User: The target is Mini-ribonuclease 3 from Bacillota.

Target sequence: MCTENKNAVENSAECGTVPGNPADPQPYLASKFELSHQDLKMYSPLTLAYIGDAAFEIVVRTVLVRRANRQVNKLHRMAASLVSAEHQSKMVAVLEPYFTEEEAHVYKRGRNAKAATKAKNASITDYRRATGLEAVMGYLYLKGDYHRMVDLVELALERV

Starting minibinder sequence: GAEERRRREERIVDRYFDKAIDLAEAGGRFPREKERLLAEMRRFAATAEPGARLVVNMFIIALA

Backbone model:
């Protein structure tokens, strides 16, 4: 369903594919490795959390690296603290009221997934909440909604 | 001006980063110094420009 673009000089995107965004890594990865398209609803929440762990961490690491060119072991320790299950659980407490319906559904699937093999005491709740957050981040990453990923991190940081 | 404020805030944020890392590495050895730094960073973040505030809030989370 494509509408005529009377001002199409600006490369409108509403008519289908924009001439590729060469900066977006995912279509390029899919082309290079001949990856098939997958409906995001087909991924298990643990798979979403798996890639979301990396997605959340790349956001954090990007801010740290771009802000402070320091010794790498110091950057690593700061990032590790921020991405810990304890801190991610606290971020969820801030973020949960602001999740879209879709994000909340993904969060609950991730939180309720049975993957906590090491946590068996007071940290099990934090681990499950962190997994839920990572599932949301993974979902947004695979969807290519990079702005929303960053907005959620920003929102959590604003409410510290 | 605005550029001068931005540069000043960048220098302050850089100092906070170094202090926060050092205190985090010290574990619980300097609890009074940790609390003083946290209070200082929170006061700075309350009036800082958004970019500087967000970065300092990362340090607060990591140190607390």
């Amino acid at each position: 369903m494509c509408t005529e673009n009377k001002n199409a000089v600006e490369n409108s995107a509403e008519c289908g594919t924009v001439p590729g965004n060469p900066a977006d890594p995912q279509p390029y990865l899919a082309s290079k490795f001949e990856l098939s398209h997958q409906d995001l609803k087909m991924y298990s929440p643990l798979t979403l959390a798996y890639i979301g762990d990396a997605a959340f961490e790349i956001v954090v690491r990007t801010v740290l690296v771009r802000r402070a060119n320091r010794q790498v072991n110091k950057l690593h320790r700061m990032a590790a603290s921020l991405v810990s299950a304890e801190h991610q659980s606290k971020m969820v407490a801030v973020l949960e009221p602001y999740f879209t319906e879709e994000e909340a559904h993904v969060y609950k699937r991730g939180r309720n997934a049975k993957a906590a093999t090491k946590a068996k005491n007071a940290s099990i709740t934090d681990y499950r909440r962190a997994t839920g957050l990572e599932a949301v981040m993974g979902y947004l990453y695979l969807k290519g909604d990079y702005h929303r990923m960053v907005d959620l991190v920003e929102l959590a940081l604003e409410r510290v | 001006g605005a550029e001068e404020r931005r540069r000043r805030e960048e220098r302050i944020v850089d100092r906070y980063f170094d202090k926060a890392i050092d205190l985090a590495e010290a574990g619980g050895r300097f609890p009074r110094e940790k609390e003083r730094l946290l209070a200082e960073m929170r006061r700075f973040a309350a009036t800082a420009e958004p970019g500087a505030r967000l970065v300092v809030n990362m340090f607060i989370i990591a140190l607390a």

Expert: Every structure described here, and every gain, loss or lack of change, is a computational estimate rather than a measurement.

User: What happens when the binder carries p.Ile21Val and p.Phe59Ala?

Expert: Predicted affinity is about the same, so the starting design remains the current lead. In the first helix, Val21 keeps isoleucine's contact with target Met78 and trades target Lys74 for Arg77. In the third, Ala59 loses the ring's contact with Met78. Binder Val13 and Phe17 also shed contacts, without evident cost.

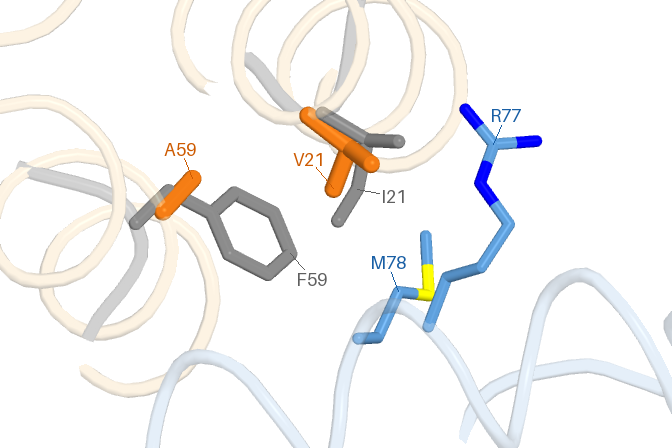
Mutations p.Ile21Val and p.Phe59Ala near target Arg77 and Met78, with old side chains gray (overlaid on the new pose), new ones orange and target residues blue. The close-ups each come from a single predicted structure, whose polar contacts are dashed; the text counts only contacts that most of the models share.

User: What about p.Ala52Met?

Expert: It is predicted to be harmless, but brings no gain and is not kept. Ala52, in the third helix, has no steady partner, whereas methionine reaches target Arg67. An added contact need not improve a design.

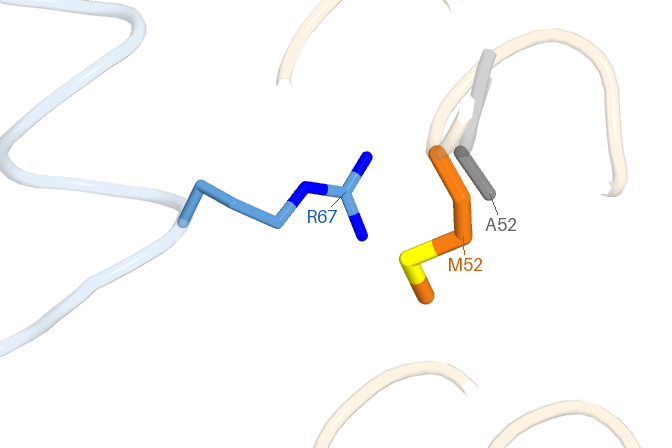
Mutation p.Ala52Met beside target Arg67.

User: How does p.Glu10Tyr fare?

Expert: This variant ties with the current lead, which stays. Tyr10, in the first helix, still rests against target Arg67, but the backbone hydrogen bond to that arginine disappears, as does binder Val13's contact with it. Neither seems essential here.

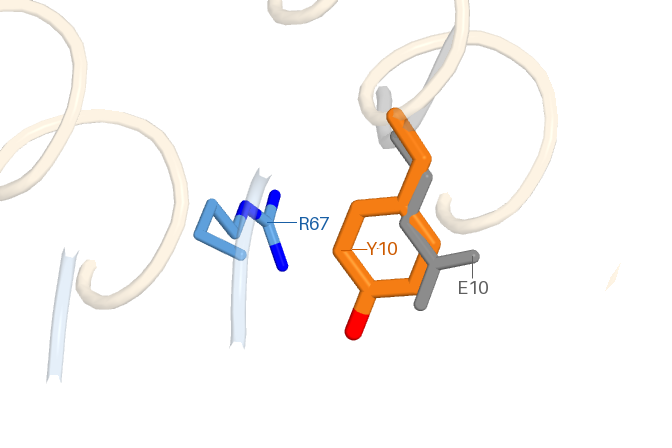
Mutation p.Glu10Tyr with target Arg67.

User: And p.Met58Ile?

Expert: Affinity is expected to hold steady, and methionine stays. From the third helix, Met58 reaches a hydrophobic patch of target Val60, Val63, Leu64, Leu82 and Leu157. The shorter, branched isoleucine retains Val63, Leu82 and Leu157, which apparently suffices in this setting.

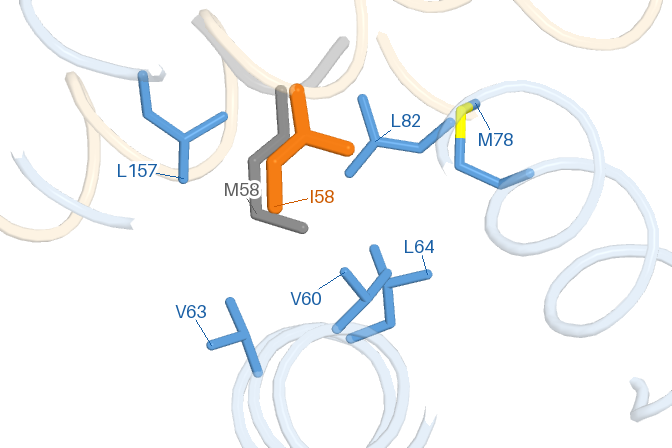
Mutation p.Met58Ile among target Val60, Val63, Leu64, Met78, Leu82 and Leu157.

User: What does p.Leu54Pro do?

Expert: It leaves predicted affinity essentially unchanged and is not adopted. Leu54 lies against target Glu154, Leu157 and Glu158, which proline only grazes. Proline can also disturb a helix, so the contacts do not explain this tolerance.

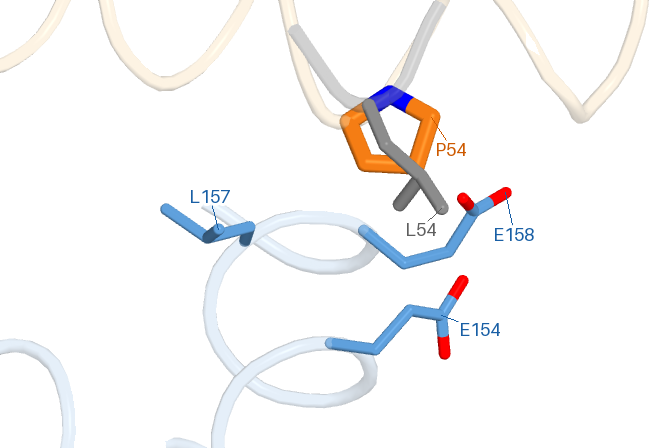
Mutation p.Leu54Pro facing target Glu154, Leu157 and Glu158.

User: What of p.Ile21Lys with p.Asn57Glu?

Expert: Predicted affinity decreases, and the pair is dropped. In the current lead, Ile21 touches target Lys74 and Met78, while Asn57 hydrogen-bonds to the backbone of target Leu157. The variant cannot be placed reliably. Lysine might be repelled by Lys74, and glutamate lacks asparagine's hydrogen-bond donor, but neither effect is isolated.

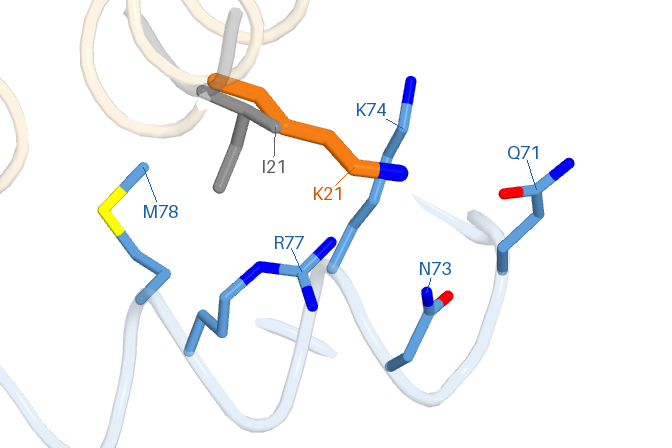
Mutation p.Ile21Lys overlaid on the earlier pose, near target Lys74, Arg77 and Met78.

User: How about p.Val13Gln and p.Glu25Gln?

Expert: Together they are predicted to be neutral, so neither is kept. Both sit in the first helix. Gln13 preserves valine's contact with target Arg67 and adds a hydrogen bond, while Gln25 still touches target Arg77 but loses the salt bridge. The changes may offset each other, or both may matter little.

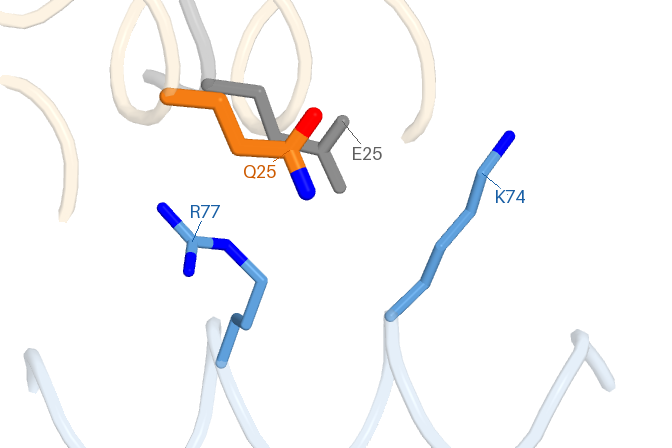
Mutation p.Glu25Gln near target Lys74 and Arg77.

User: And p.Lys19Gln with p.Ile21Ala?

Expert: Expected affinity is much the same, and the current lead stands. Binder position 19 has no steady target contact either way. Ala21 still meets target Lys74 and Met78, and binder Ala20 and Ile61 pick up target Met78 and Met91 respectively, perhaps compensating for the smaller side chain.

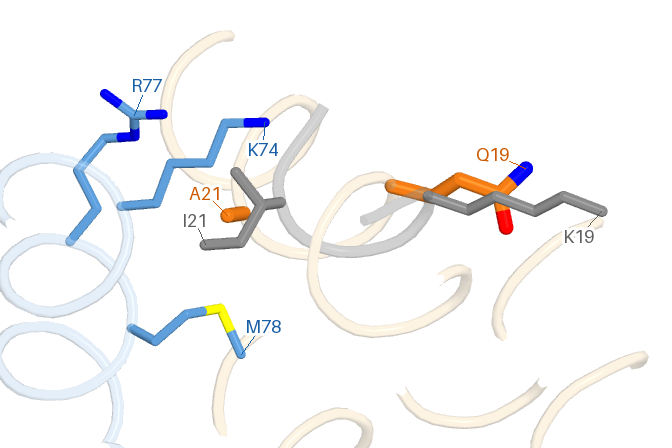
Mutations p.Ile21Ala and p.Lys19Gln with target Lys74, Arg77 and Met78.

User: What comes of p.Ile21Leu plus p.Ile61Val?

Expert: Predicted affinity increases, making this variant the current lead. Leu21 adds target Arg77 to the existing Lys74 and Met78 contacts. In the third helix, Val61 gives up target Leu157 but keeps Leu82, Val160 and His87, including the backbone hydrogen bond to His87. Binder Asp18 gains a salt bridge to target Lys74. Leucine may better fit the nonpolar stretches of those long target side chains, though credit belongs to the pair.

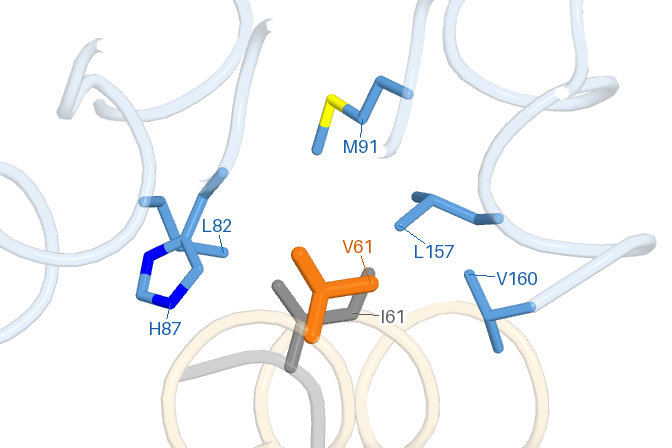
Mutation p.Ile61Val among target Leu82, His87, Met91, Leu157 and Val160.

User: What does p.Ala52Met do on this background?

Expert: Again the expected effect is neutral, and alanine stays. Ala52 now brushes target Arg67, and methionine makes fuller contact to no apparent advantage.

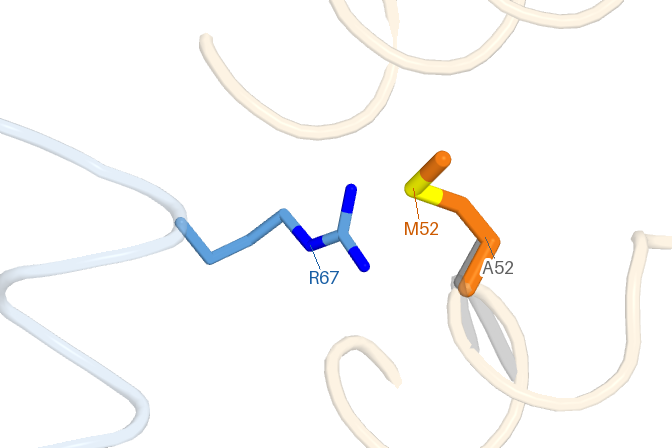
Mutation p.Ala52Met next to target Arg67.

User: How do p.Ala24Ile and p.Ala64Ser fare?

Expert: The variant is superior by the score and becomes the current lead. Ala24 has no steady partner, but isoleucine extends from the first helix to target Met78 and Ser81. At the binder's tip, Ser64 only skims target His87 and Lys90, as alanine does. The added nonpolar contact is a plausible cause, although the mutations are not separated and binder Asp18 loses its bridge to target Lys74.

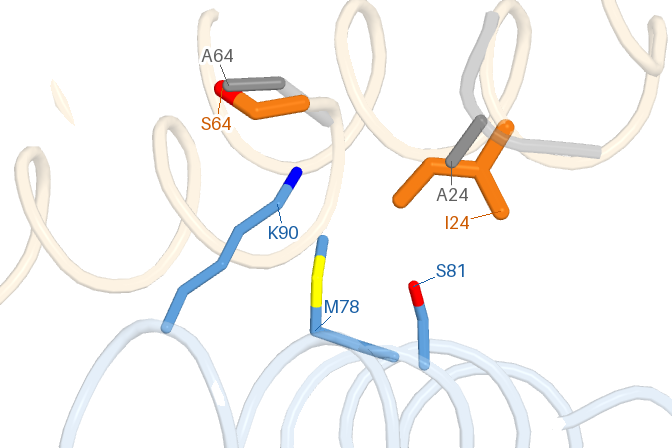
Mutations p.Ala24Ile and p.Ala64Ser with target Met78, Ser81 and Lys90.

User: What about p.Leu21Ala with p.Met58Ile?

Expert: They are expected to reduce affinity and are not kept. Ala21 loses target Arg77 and Met78, retaining Lys74, while Ile58 loses target Val60 and Leu64. Both residues are tolerated in earlier variants, but trimming the two sites together may cost more than new salt bridges from binder Asp18 and Asp22 to Lys74 return.

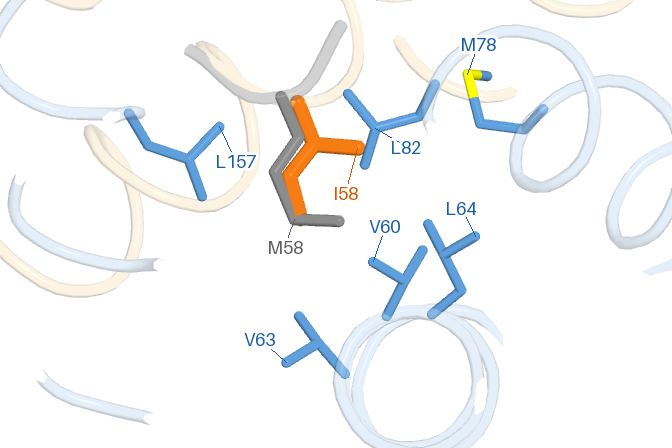
Mutation p.Met58Ile with target Val60, Val63, Leu64, Met78, Leu82 and Leu157.

User: And p.Phe17Val with p.Leu54His?

Expert: This pair is inferior by the score, so the current lead stays. Phe17, in the first helix, spans target Ala68, Arg70, Lys74, Leu75 and Met78, whereas valine reaches only Met78. His54 loses target Glu154 but hydrogen-bonds to Glu158. Since position 54 tolerates proline earlier, the missing phenyl ring is the likelier cause.

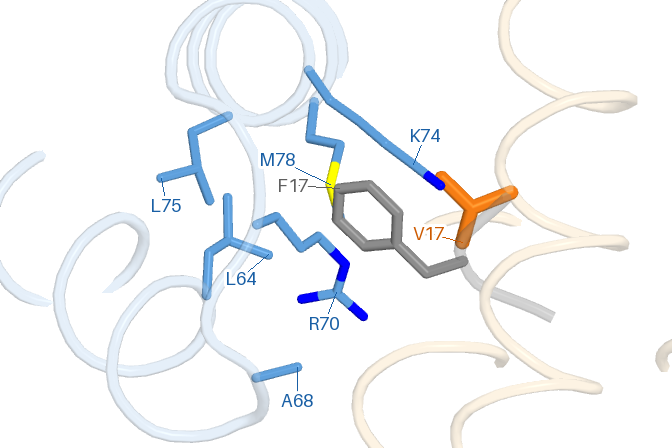
Mutation p.Phe17Val among target Leu64, Ala68, Arg70, Lys74, Leu75 and Met78.

User: What happens with p.Val55Lys and p.Phe59Tyr?

Expert: Predicted affinity decreases sharply, and the variant is set aside. Val55, in the third helix, leans on target Arg67, but lysine finds no stable partner. Tyr59 keeps the ring's contact with target Met78 and hydrogen-bonds to Arg67. A positive charge near that arginine may be unfavorable, though this pair alone cannot assign blame.

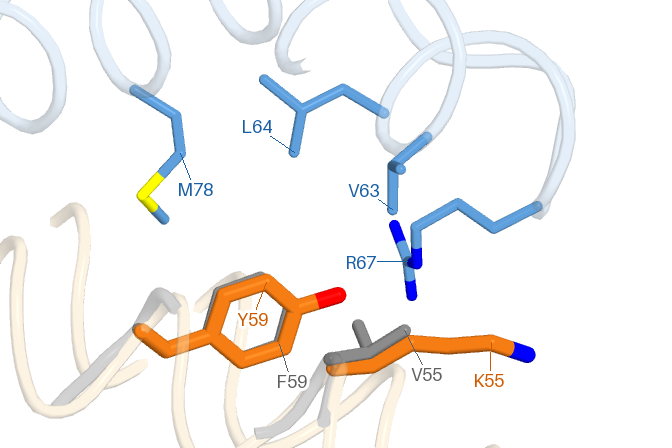
Mutations p.Phe59Tyr and p.Val55Lys near target Val63, Leu64, Arg67 and Met78.

User: How about p.Ala20Ile and p.Ala52Leu?

Expert: The combination is predicted to be harmful, so both alanines stay. Leu52, like alanine, hardly reaches target Arg67. Ile20 turns a glancing contact with target Met78 into a full one, but binder Ile24 loses target Met78 and Ser81. The isoleucines, a helical turn apart, may compete for space.

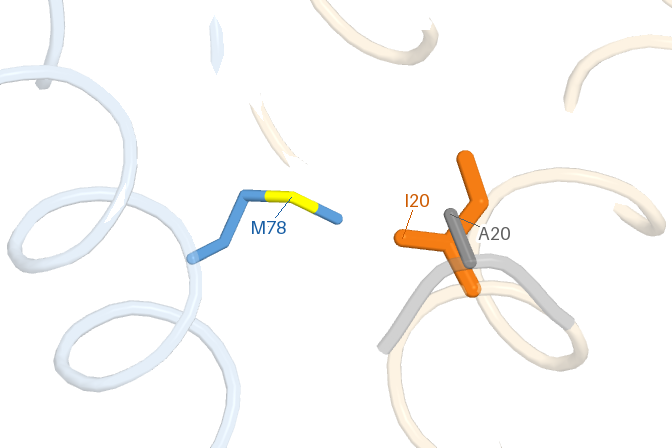
Mutation p.Ala20Ile beside target Met78.

User: What does p.Ala62Tyr do?

Expert: It is expected to reduce affinity greatly and is rejected. Ala62, late in the third helix, nestles against target Leu82 and makes a backbone hydrogen bond to target Ser81. With tyrosine, no dependable pose emerges. The ring probably does not fit where the chains approach so closely.

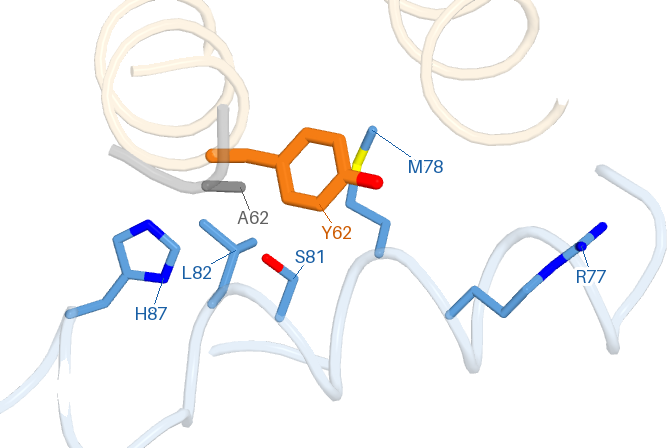
Mutation p.Ala62Tyr with target Arg77, Met78, Ser81, Leu82 and His87.

User: And p.Phe59Tyr alone?

Expert: It is predicted to be helpful and joins the current lead. Either ring touches target Met78. Binder Glu10 gains contact with target Arg67 and binder Asp14 forms a salt bridge to it, while binder Phe17 loses target Ala68 and Leu75, so the benefit may be indirect. This result implicates Lys55 in the earlier pair's large predicted loss.

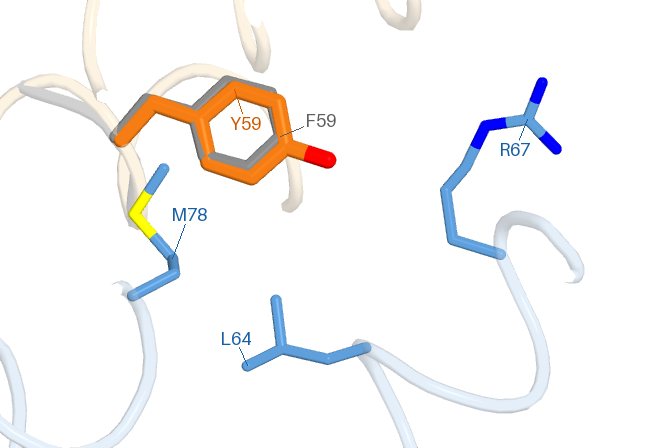
Mutation p.Phe59Tyr near target Leu64, Arg67 and Met78.

User: What about p.Asn57Trp?

Expert: Predicted affinity decreases, so asparagine stays. Tryptophan lies against target Leu157 and Glu158 but forfeits asparagine's hydrogen bond to the Leu157 backbone. Binder Asp14 also loses its bridge to target Arg67. Extra bulk seems a poor substitute for these polar interactions.

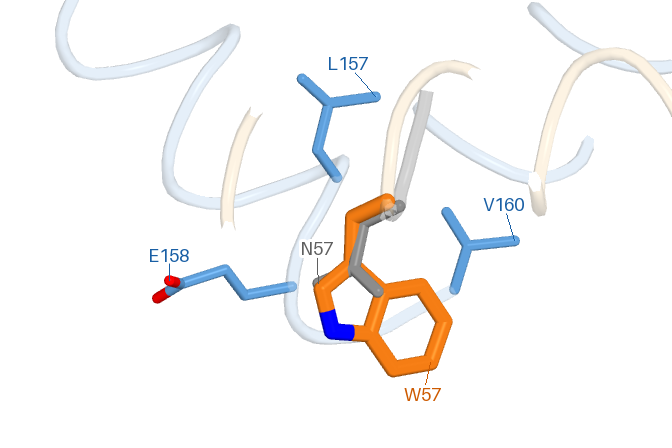
Mutation p.Asn57Trp beside target Leu157, Glu158 and Val160.

User: Which design is best overall?

Expert: The one carrying p.Ile21Leu, p.Ala24Ile, p.Phe59Tyr, p.Ile61Val and p.Ala64Ser. It is far superior to the start by the score, and its interface is confidently predicted.

Final sequence: GAEERRRREERIVDRYFDKALDLIEAGGRFPREKERLLAEMRRFAATAEPGARLVVNMYIVALS

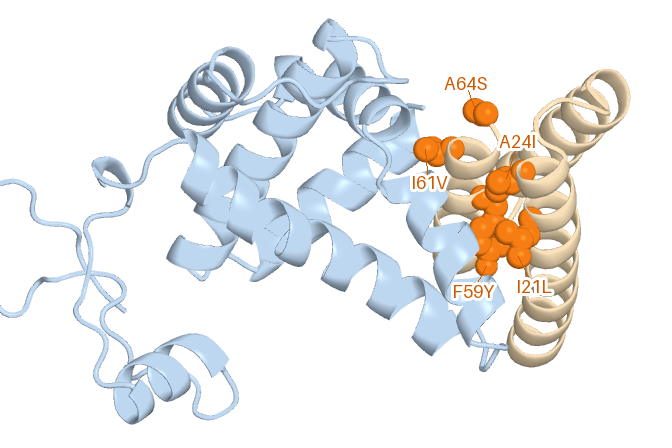
The whole final complex, with the target pale blue, the binder pale orange and side chains that differ from the start as orange spheres.

User: What does this target want from a binder?

Expert: The predictions favor two helices presenting a nonpolar face edged with charge. On the binder's first helix, aromatic Phe17 and aliphatic Leu21 and Ile24 gather around target Met78, while the binder's acidic Asp14, Asp18 and Glu25 pair with the target's basic patch of Arg67, Arg70, Lys74 and Arg77.

On the third helix, they favor Tyr59 against target Met78, hydrophobic Met58 and Val61 around target Leu82, a small residue at 62, and Asn57 bonding to the target backbone. The substitutions tried singly at binder positions 10, 52 and 54 matter little.

They disfavor bulky aromatics at binder positions 57 and 62, and lysine at 55. With less certainty, because the mutations come in pairs, they also argue against shrinking Phe17, crowding Ile24 from position 20, trimming 21 and 58 together, or combining Lys21 with Glu57.